# Designing a minibinder against CsbD

The target was the general stress protein CsbD, possibly a single domain of it: MSAGSARLTFTQKALRERWDDVKQQWSDQVSRDFEKNHLLPLDHQTSAAIRAMDKIAEVLHKIRQDCS

The starting design was a minibinder of 93 residues: STIFAKAVAVKAEAKSAKSKSGGPLASRLEPLIDVADEFIDYINDVIEDDIEEALEILNEIIDRVPDNFPNEDDKKAFRKQMEELLEEFKKLF

Folding the sequences together gives this model.
């Protein structure tokens, strides 16, 4: 895991925790729409970005091994 | 839309909800807004640090590996493949 993907992973977990705190006070339809339309799409794309960052780091690591 | 655009939208909607809410909910939304702000900053740092570093490393490898490439066409093909990978990566941000 690269340093950048580790930072995104940590912040993704923090966002989930803060949202869980908010949901204790806010559980109407506006809250559910906010989660569905904004938070979940961000969470899903963050996971994809983390996987992509790790993949490109692996490719670069293999190139450095093969070329040095 | 990009991860950056999504993060900005989360922050904007959370701020809107905070401005319309009372004490306990506003107090819980504030840390959420702060984390979204930090997330936006990290996305920008990732773009500047990791993508630019990857391009720098690619260029250095192309410069240092000319003797290992059999010809200029193979060198160009390798560079194109790496640039395409990086462009796919950038579309997520």
């Amino acid at each position: 895991m690269s340093a950048g993907s580790a930072r995104l992973t940590f912040t993704q977990k923090a966002l989930r925790e803060r949202w869980d705190d908010v949901k204790q006070q806010w559980s109407d339809q506006v809250s559910r729409d906010f989660e569905k339309n904004h938070l979940l799409p961000l969470d899903h794309q963050t996971s994809a970005a983390i996987r992509a960052m790790d993949k490109i780091a692996e490719v670069l690591h293999k190139i450095r091994q093969d070329c040095s | 839309s990009t991860i950056f655009a999504k993060a900005v939208a989360v922050k904007a909607e959370a701020k809107s909800a905070k401005s319309k809410s009372g004490g306990p909910l506003a107090s819980r939304l504030e840390p959420l807004i702060d984390v979204a702000d930090e997330f936006i900053d990290y996305i920008n740092d990732v773009i500047e640090d990791d993508i630019e570093e990857a391009l720098e490393i690619l260029n250095e490898i192309i410069d240092r590996v000319p003797d290992n490439f059999p010809n200029e066409d193979d060198k160009k093909a390798f560079r194109k493949q790496m640039e395409e990978l990086l462009e796919e990566f950038k579309k997520l941000f």

The binder engaged the target with three helices. Helix 1 lay along target F34, H38, L42 and Q45, and helix 3 against target A52 to I63. The long helix 2 ran from target W26 past L15 and T11 to R64. Structures and effects on binding all came from computational prediction, and none was measured. Each variant was compared with the parent sequence, the best design up to that point.

## The faces of the helices

V10W, in helix 1, gave a predicted loss in binding. The valine had packed against target H38, L39 and L42, whereas the tryptophan variant could not be placed with confidence. The indole may have been too large, though an uncertain structure could not confirm that.

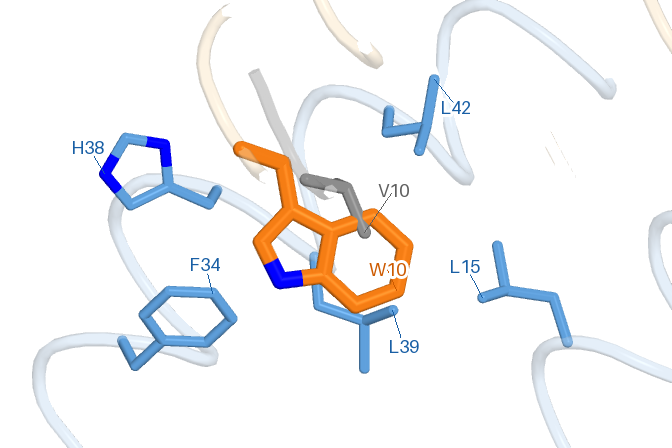
V10W beside target F34, H38, L39 and L42, with the old side chain gray, the new one orange and target residues blue. In every panel, a dashed line is a polar contact in that particular model; the text counts only contacts that most of the models share.

E53Y, in helix 2, left predicted binding essentially unchanged. The glutamate had only grazed target R64, and the tyrosine found no lasting partner, so little seemed to be at stake.

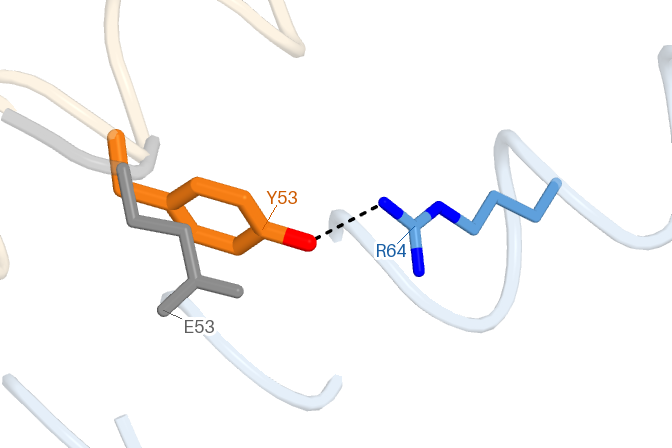
E53Y with target R64.

V35Q, also in helix 2, brought a predicted gain. The glutamine kept the valine's packing on target A14 and L15, reached R18 and formed a hydrogen bond with T11. A longer side chain with a polar tip plausibly suited this mix of nonpolar and polar neighbours. The variant became the parent sequence.

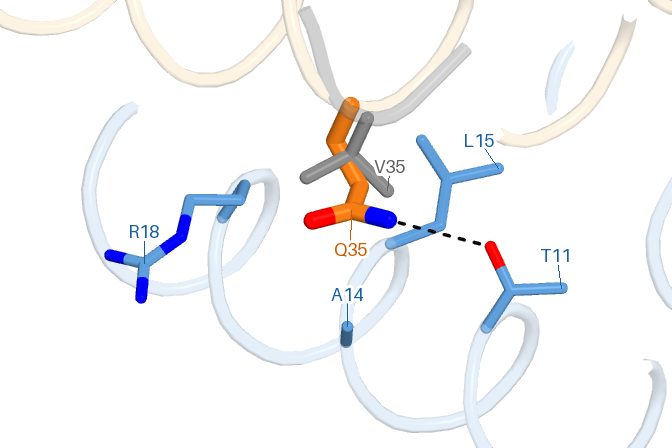
V35Q with target T11, A14, L15 and R18.

F89R, in helix 3, was neutral in the prediction. The arginine no longer reached target M1 but still packed on A52, M53 and I56. Its aliphatic stem could apparently stand in for the ring.

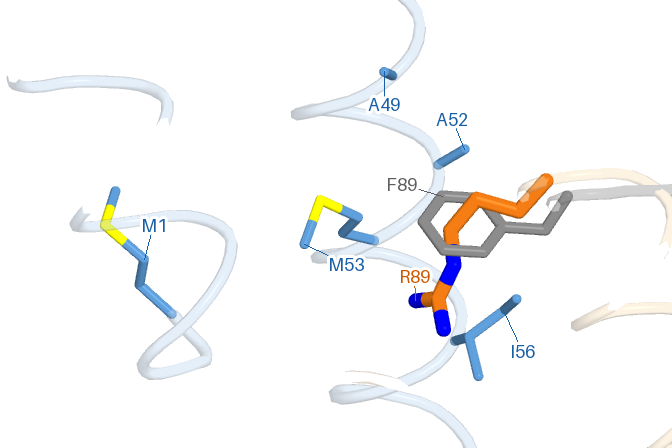
F89R with target M1, A49, A52, M53 and I56.

A14Y, in helix 1, led to a predicted loss. The binder's alanine had just brushed target F34, and with tyrosine no reliable arrangement of the complex emerged. There may have been too little room for a ring.

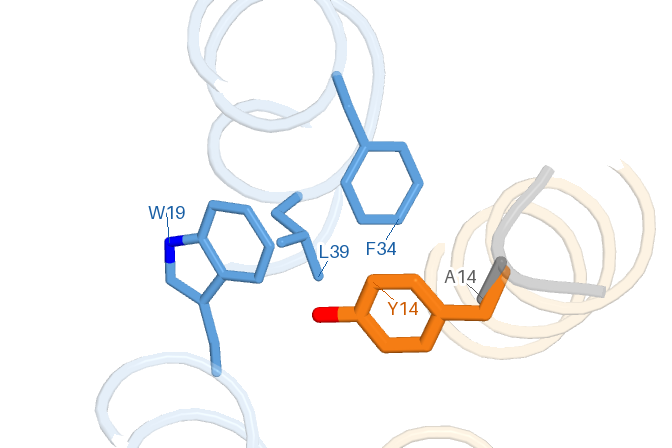
A14Y, with the variant laid onto the earlier design's pose, near target W19, F34 and L39.

## The loops and flanks

T2G, at the binder's N terminus, produced a predicted gain. Both residues made only glancing contact with target Q45, and binder L92 lost its backbone hydrogen bond to that glutamine. The contacts did not explain the result. The substitution joined V35Q in the parent sequence.

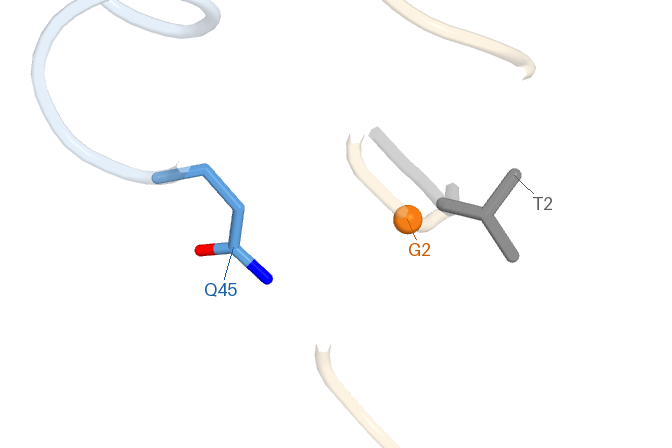
T2G with target Q45.

V65A, in the loop after helix 2, registered a predicted gain. In the parent sequence the valine had no stable contact with the target. The alanine packed on target C67, and binder I61 gained target R64 and C67, suggesting that a smaller side chain let this region settle closer. It was carried forward.

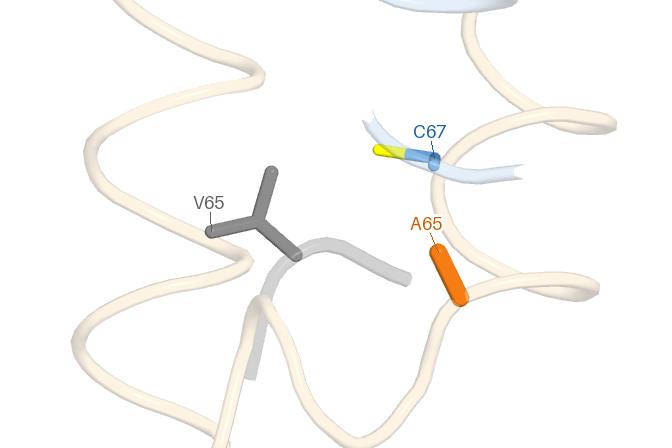
V65A near target C67, with the old binder laid onto the new pose.

With E13Q, in helix 1, predicted binding stayed level. Glutamine packed on target F34 and H38 just as glutamate had, so the negative charge appeared dispensable.

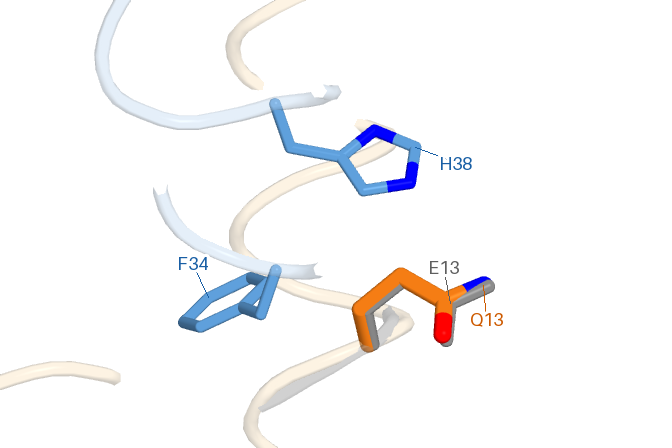
E13Q with target F34 and H38.

A14M, in helix 1, caused a large predicted loss. The methionine packed on target F34, which the alanine had hardly reached. However, binder I3 and K6 lost target T46 and P41, and binder R28 lost its hydrogen bond to target Q24. Together with A14Y, this suggested that bulk here disturbed the seating of the binder.

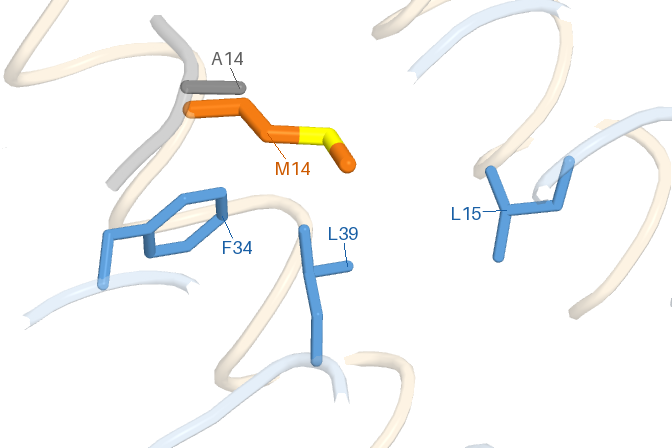
A14M with target L15, F34 and L39.

E60Y, in helix 2, resulted in a predicted loss. The glutamate had formed a salt bridge with target R64, while the tyrosine made no persistent contact. Binder I61 also left target C67. Giving up a charge pair with nothing in return was a likely cause.

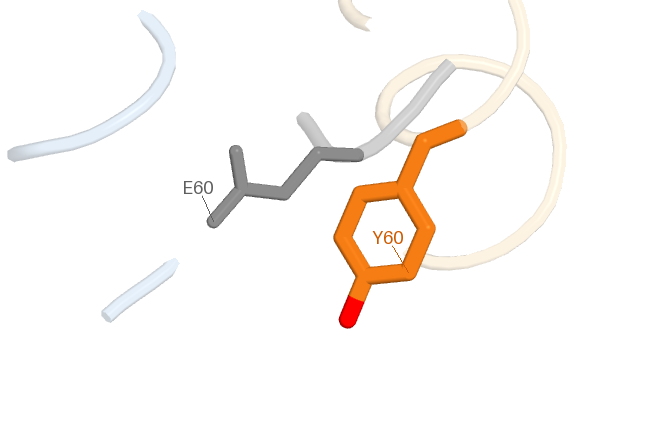
E60Y, with the old binder laid onto the new pose and no target residue close enough to be drawn.

For D50I, in helix 2, the outcome was a predicted loss. The aspartate had rested against target M1, and the isoleucine packed on target M53 instead. Binder F89 lost target M1 too. A polar side chain may have better suited the neighbourhood of the target's N terminus.

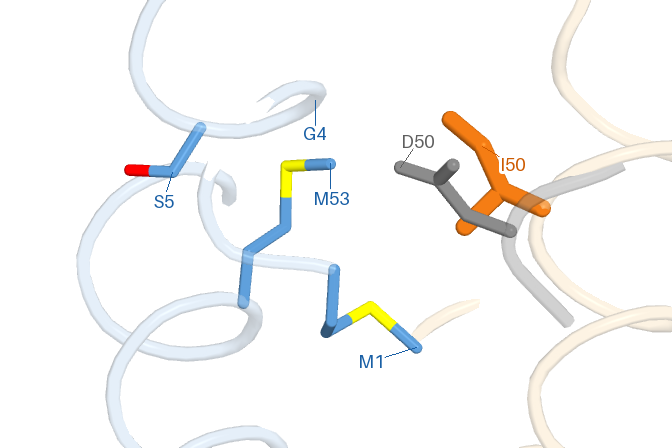
D50I with target M1, G4, S5 and M53.

I3M, in helix 1, made no real difference to predicted binding. The methionine kept the isoleucine's contacts with target Q45 and T46 and extended to L8. The added reach brought no evident benefit.

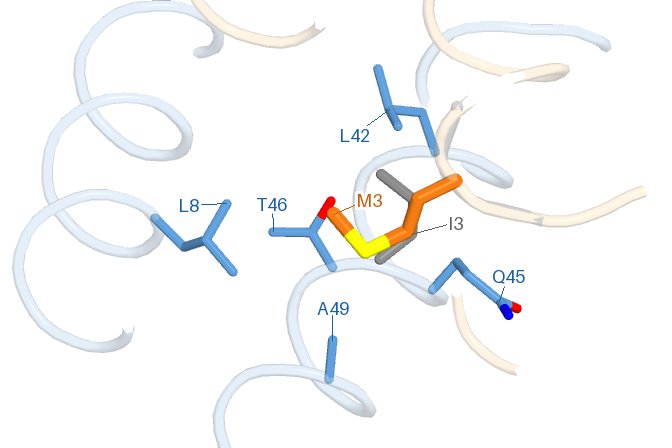
I3M with target L8, L42, Q45, T46 and A49.

N68Y, in the loop after helix 2, came out as a predicted loss. The asparagine had packed on target C67, and the tyrosine touched both C67 and D66. Far away, binder I3 lost target T46, and binder L92 lost a hydrogen bond to target Q45 that had returned in the parent sequence. The ring may have shifted the binder, but the local contacts offered no explanation.

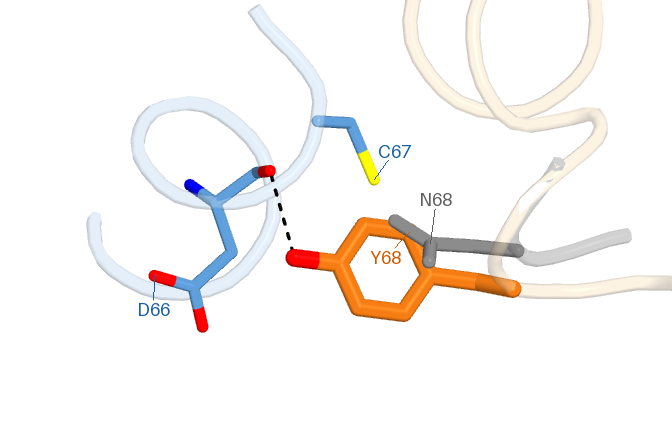
N68Y with target D66 and C67.

## Around target F34

V10F, in helix 1, had little effect on predicted binding. The phenylalanine retained target H38, L39 and L42 and added L15 and F34. Binder L32 lost those same added partners, and the salt bridge from binder E60 to target R64 disappeared. The site thus tolerated a ring smaller than tryptophan's, which seemed mostly to take over a neighbour's packing.

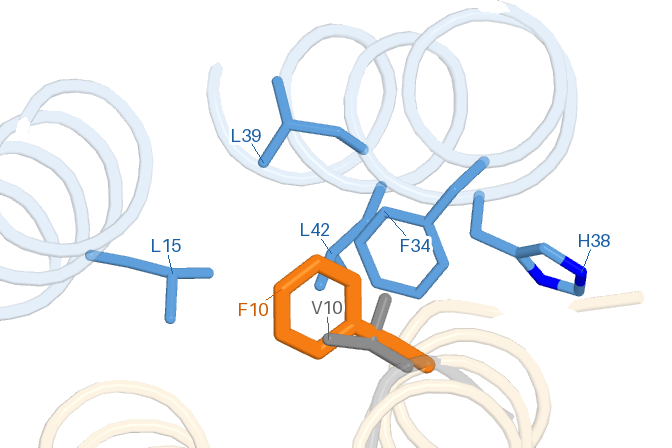
V10F with target L15, F34, H38, L39 and L42.

E13R, in helix 1, yielded neither a predicted gain nor a loss. The arginine preserved the packing on target F34 and H38 and added a hydrogen bond to H38. Negative, neutral and positive side chains fared alike, so packing by the stem probably mattered more than charge.

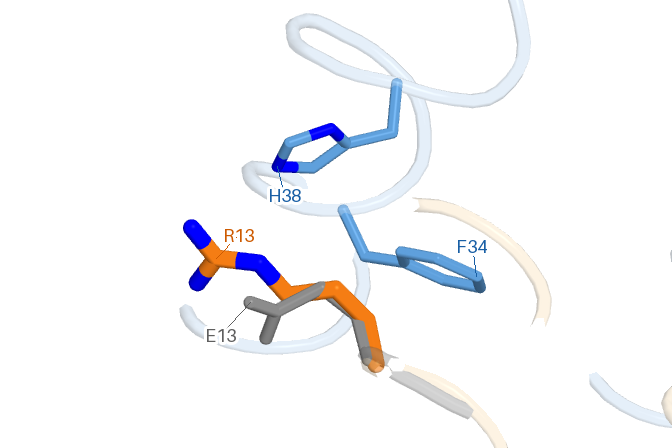
E13R with target F34 and H38.

L29W, in helix 2, incurred a large predicted loss. The leucine had packed on target V22 and W26, and the tryptophan also reached W19 and F34. Meanwhile binder A17 lost target W26, and binder R28 lost both target V22 and its hydrogen bond to the backbone of target D21. The indole seemed to crowd a well-fitted pocket at its neighbours' expense.

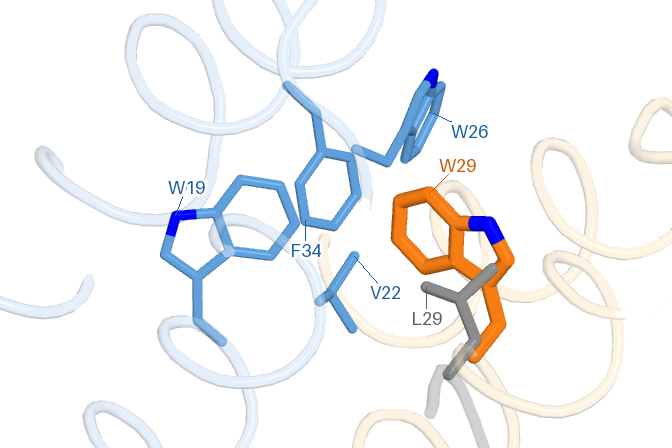
L29W with target W19, V22, W26 and F34.

## The target's C-terminal helix

F78H, in helix 3, delivered a large predicted gain. The phenylalanine had packed only on target I63. The histidine kept that contact, packed on target D66 and formed a hydrogen bond with it. Binder L58 and P70 gained target I63 and C67, although binder Q35 lost its bond to target T11. An imidazole offers both a flat face and a hydrogen bond donor, which probably suited a hydrophobic residue bordered by an acid. This became the parent sequence.

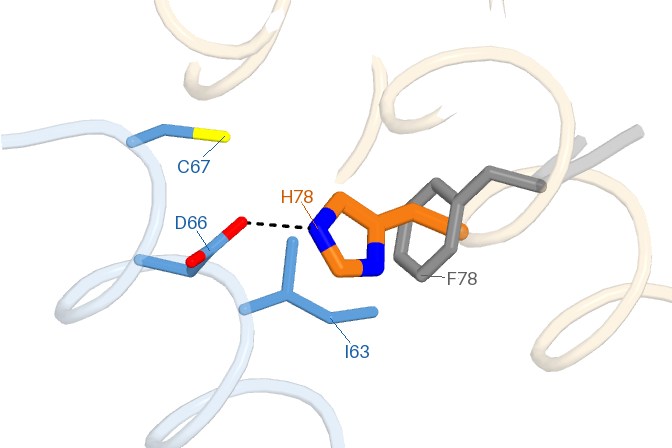
F78H with target I63, D66 and C67.

I57F, in helix 2, showed a predicted loss. The isoleucine had packed on target L60, which the phenylalanine scarcely reached. Binder H78 also lost its packing and hydrogen bond with target D66. The ring may have unsettled this end of the interface.

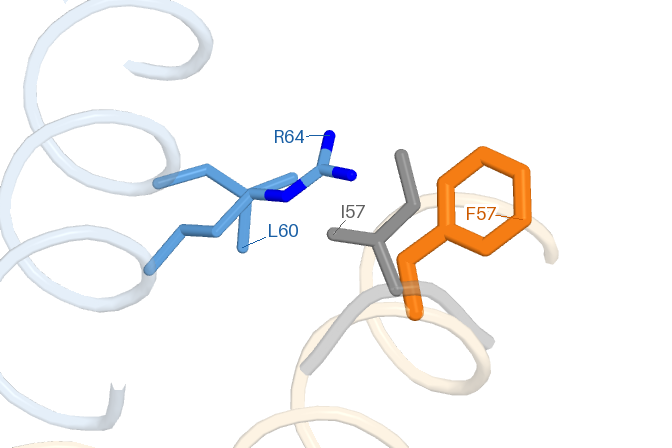
I57F with target L60 and R64.

After M82I, in helix 3, predicted binding was much as before. Both side chains packed on target V59 and L60, with isoleucine trading I56 for I63. Either aliphatic shape seemed adequate on this hydrophobic stretch.

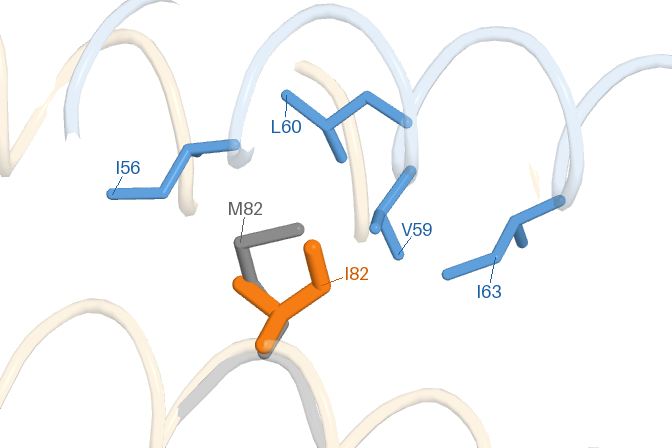
M82I with target I56, V59, L60 and I63.

## What the target wants

The best design carried T2G/V35Q/V65A/F78H. It showed a large predicted gain over the start, with a confidently modelled interface.

Its sequence was: SGIFAKAVAVKAEAKSAKSKSGGPLASRLEPLIDQADEFIDYINDVIEDDIEEALEILNEIIDRAPDNFPNEDDKKAHRKQMEELLEEFKKLF

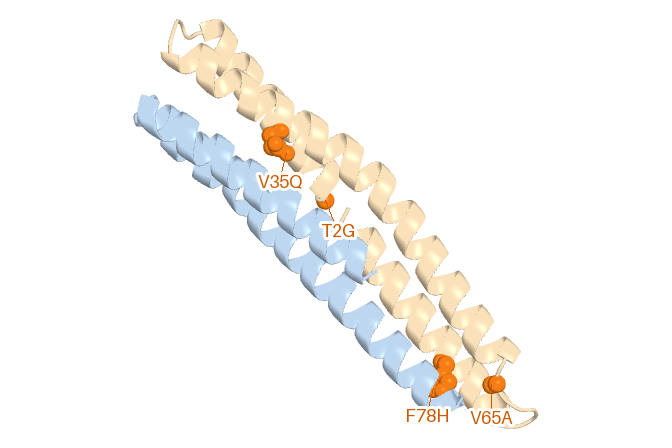
The whole final complex, with the target pale blue, the binder pale orange and side chains that differ from the start as orange spheres.

The predictions favored a hydrophobic core of closely fitted side chains. Binder V10 covered target H38, L39 and L42, while binder L29 and L32 met the patch formed by target W19, V22, W26 and F34. Binder I57 and M82 lay on target L60. Binder F39, never varied, spanned target L8, L15 and L42.

Where nonpolar surface met polar groups, the predictions favored side chains able to do both jobs. The clearest was binder H78, between target I63 and D66. Binder Q35 also helped, although only its packing on target A14, L15 and R18 persisted to the final model. Binder D50 and E60 were better left acidic than given the hydrophobic replacements tried.

Small residues were preferred at binder positions 2, 14 and 65, while positions 3, 13, 53, 82 and 89 tolerated the alternatives tested. Above all, the predictions argued against excess bulk in the binder: tryptophan at 10 or 29, methionine or tyrosine at 14, phenylalanine at 57 and tyrosine at 68. A larger side chain often touched more of the target while other residues lost their hold.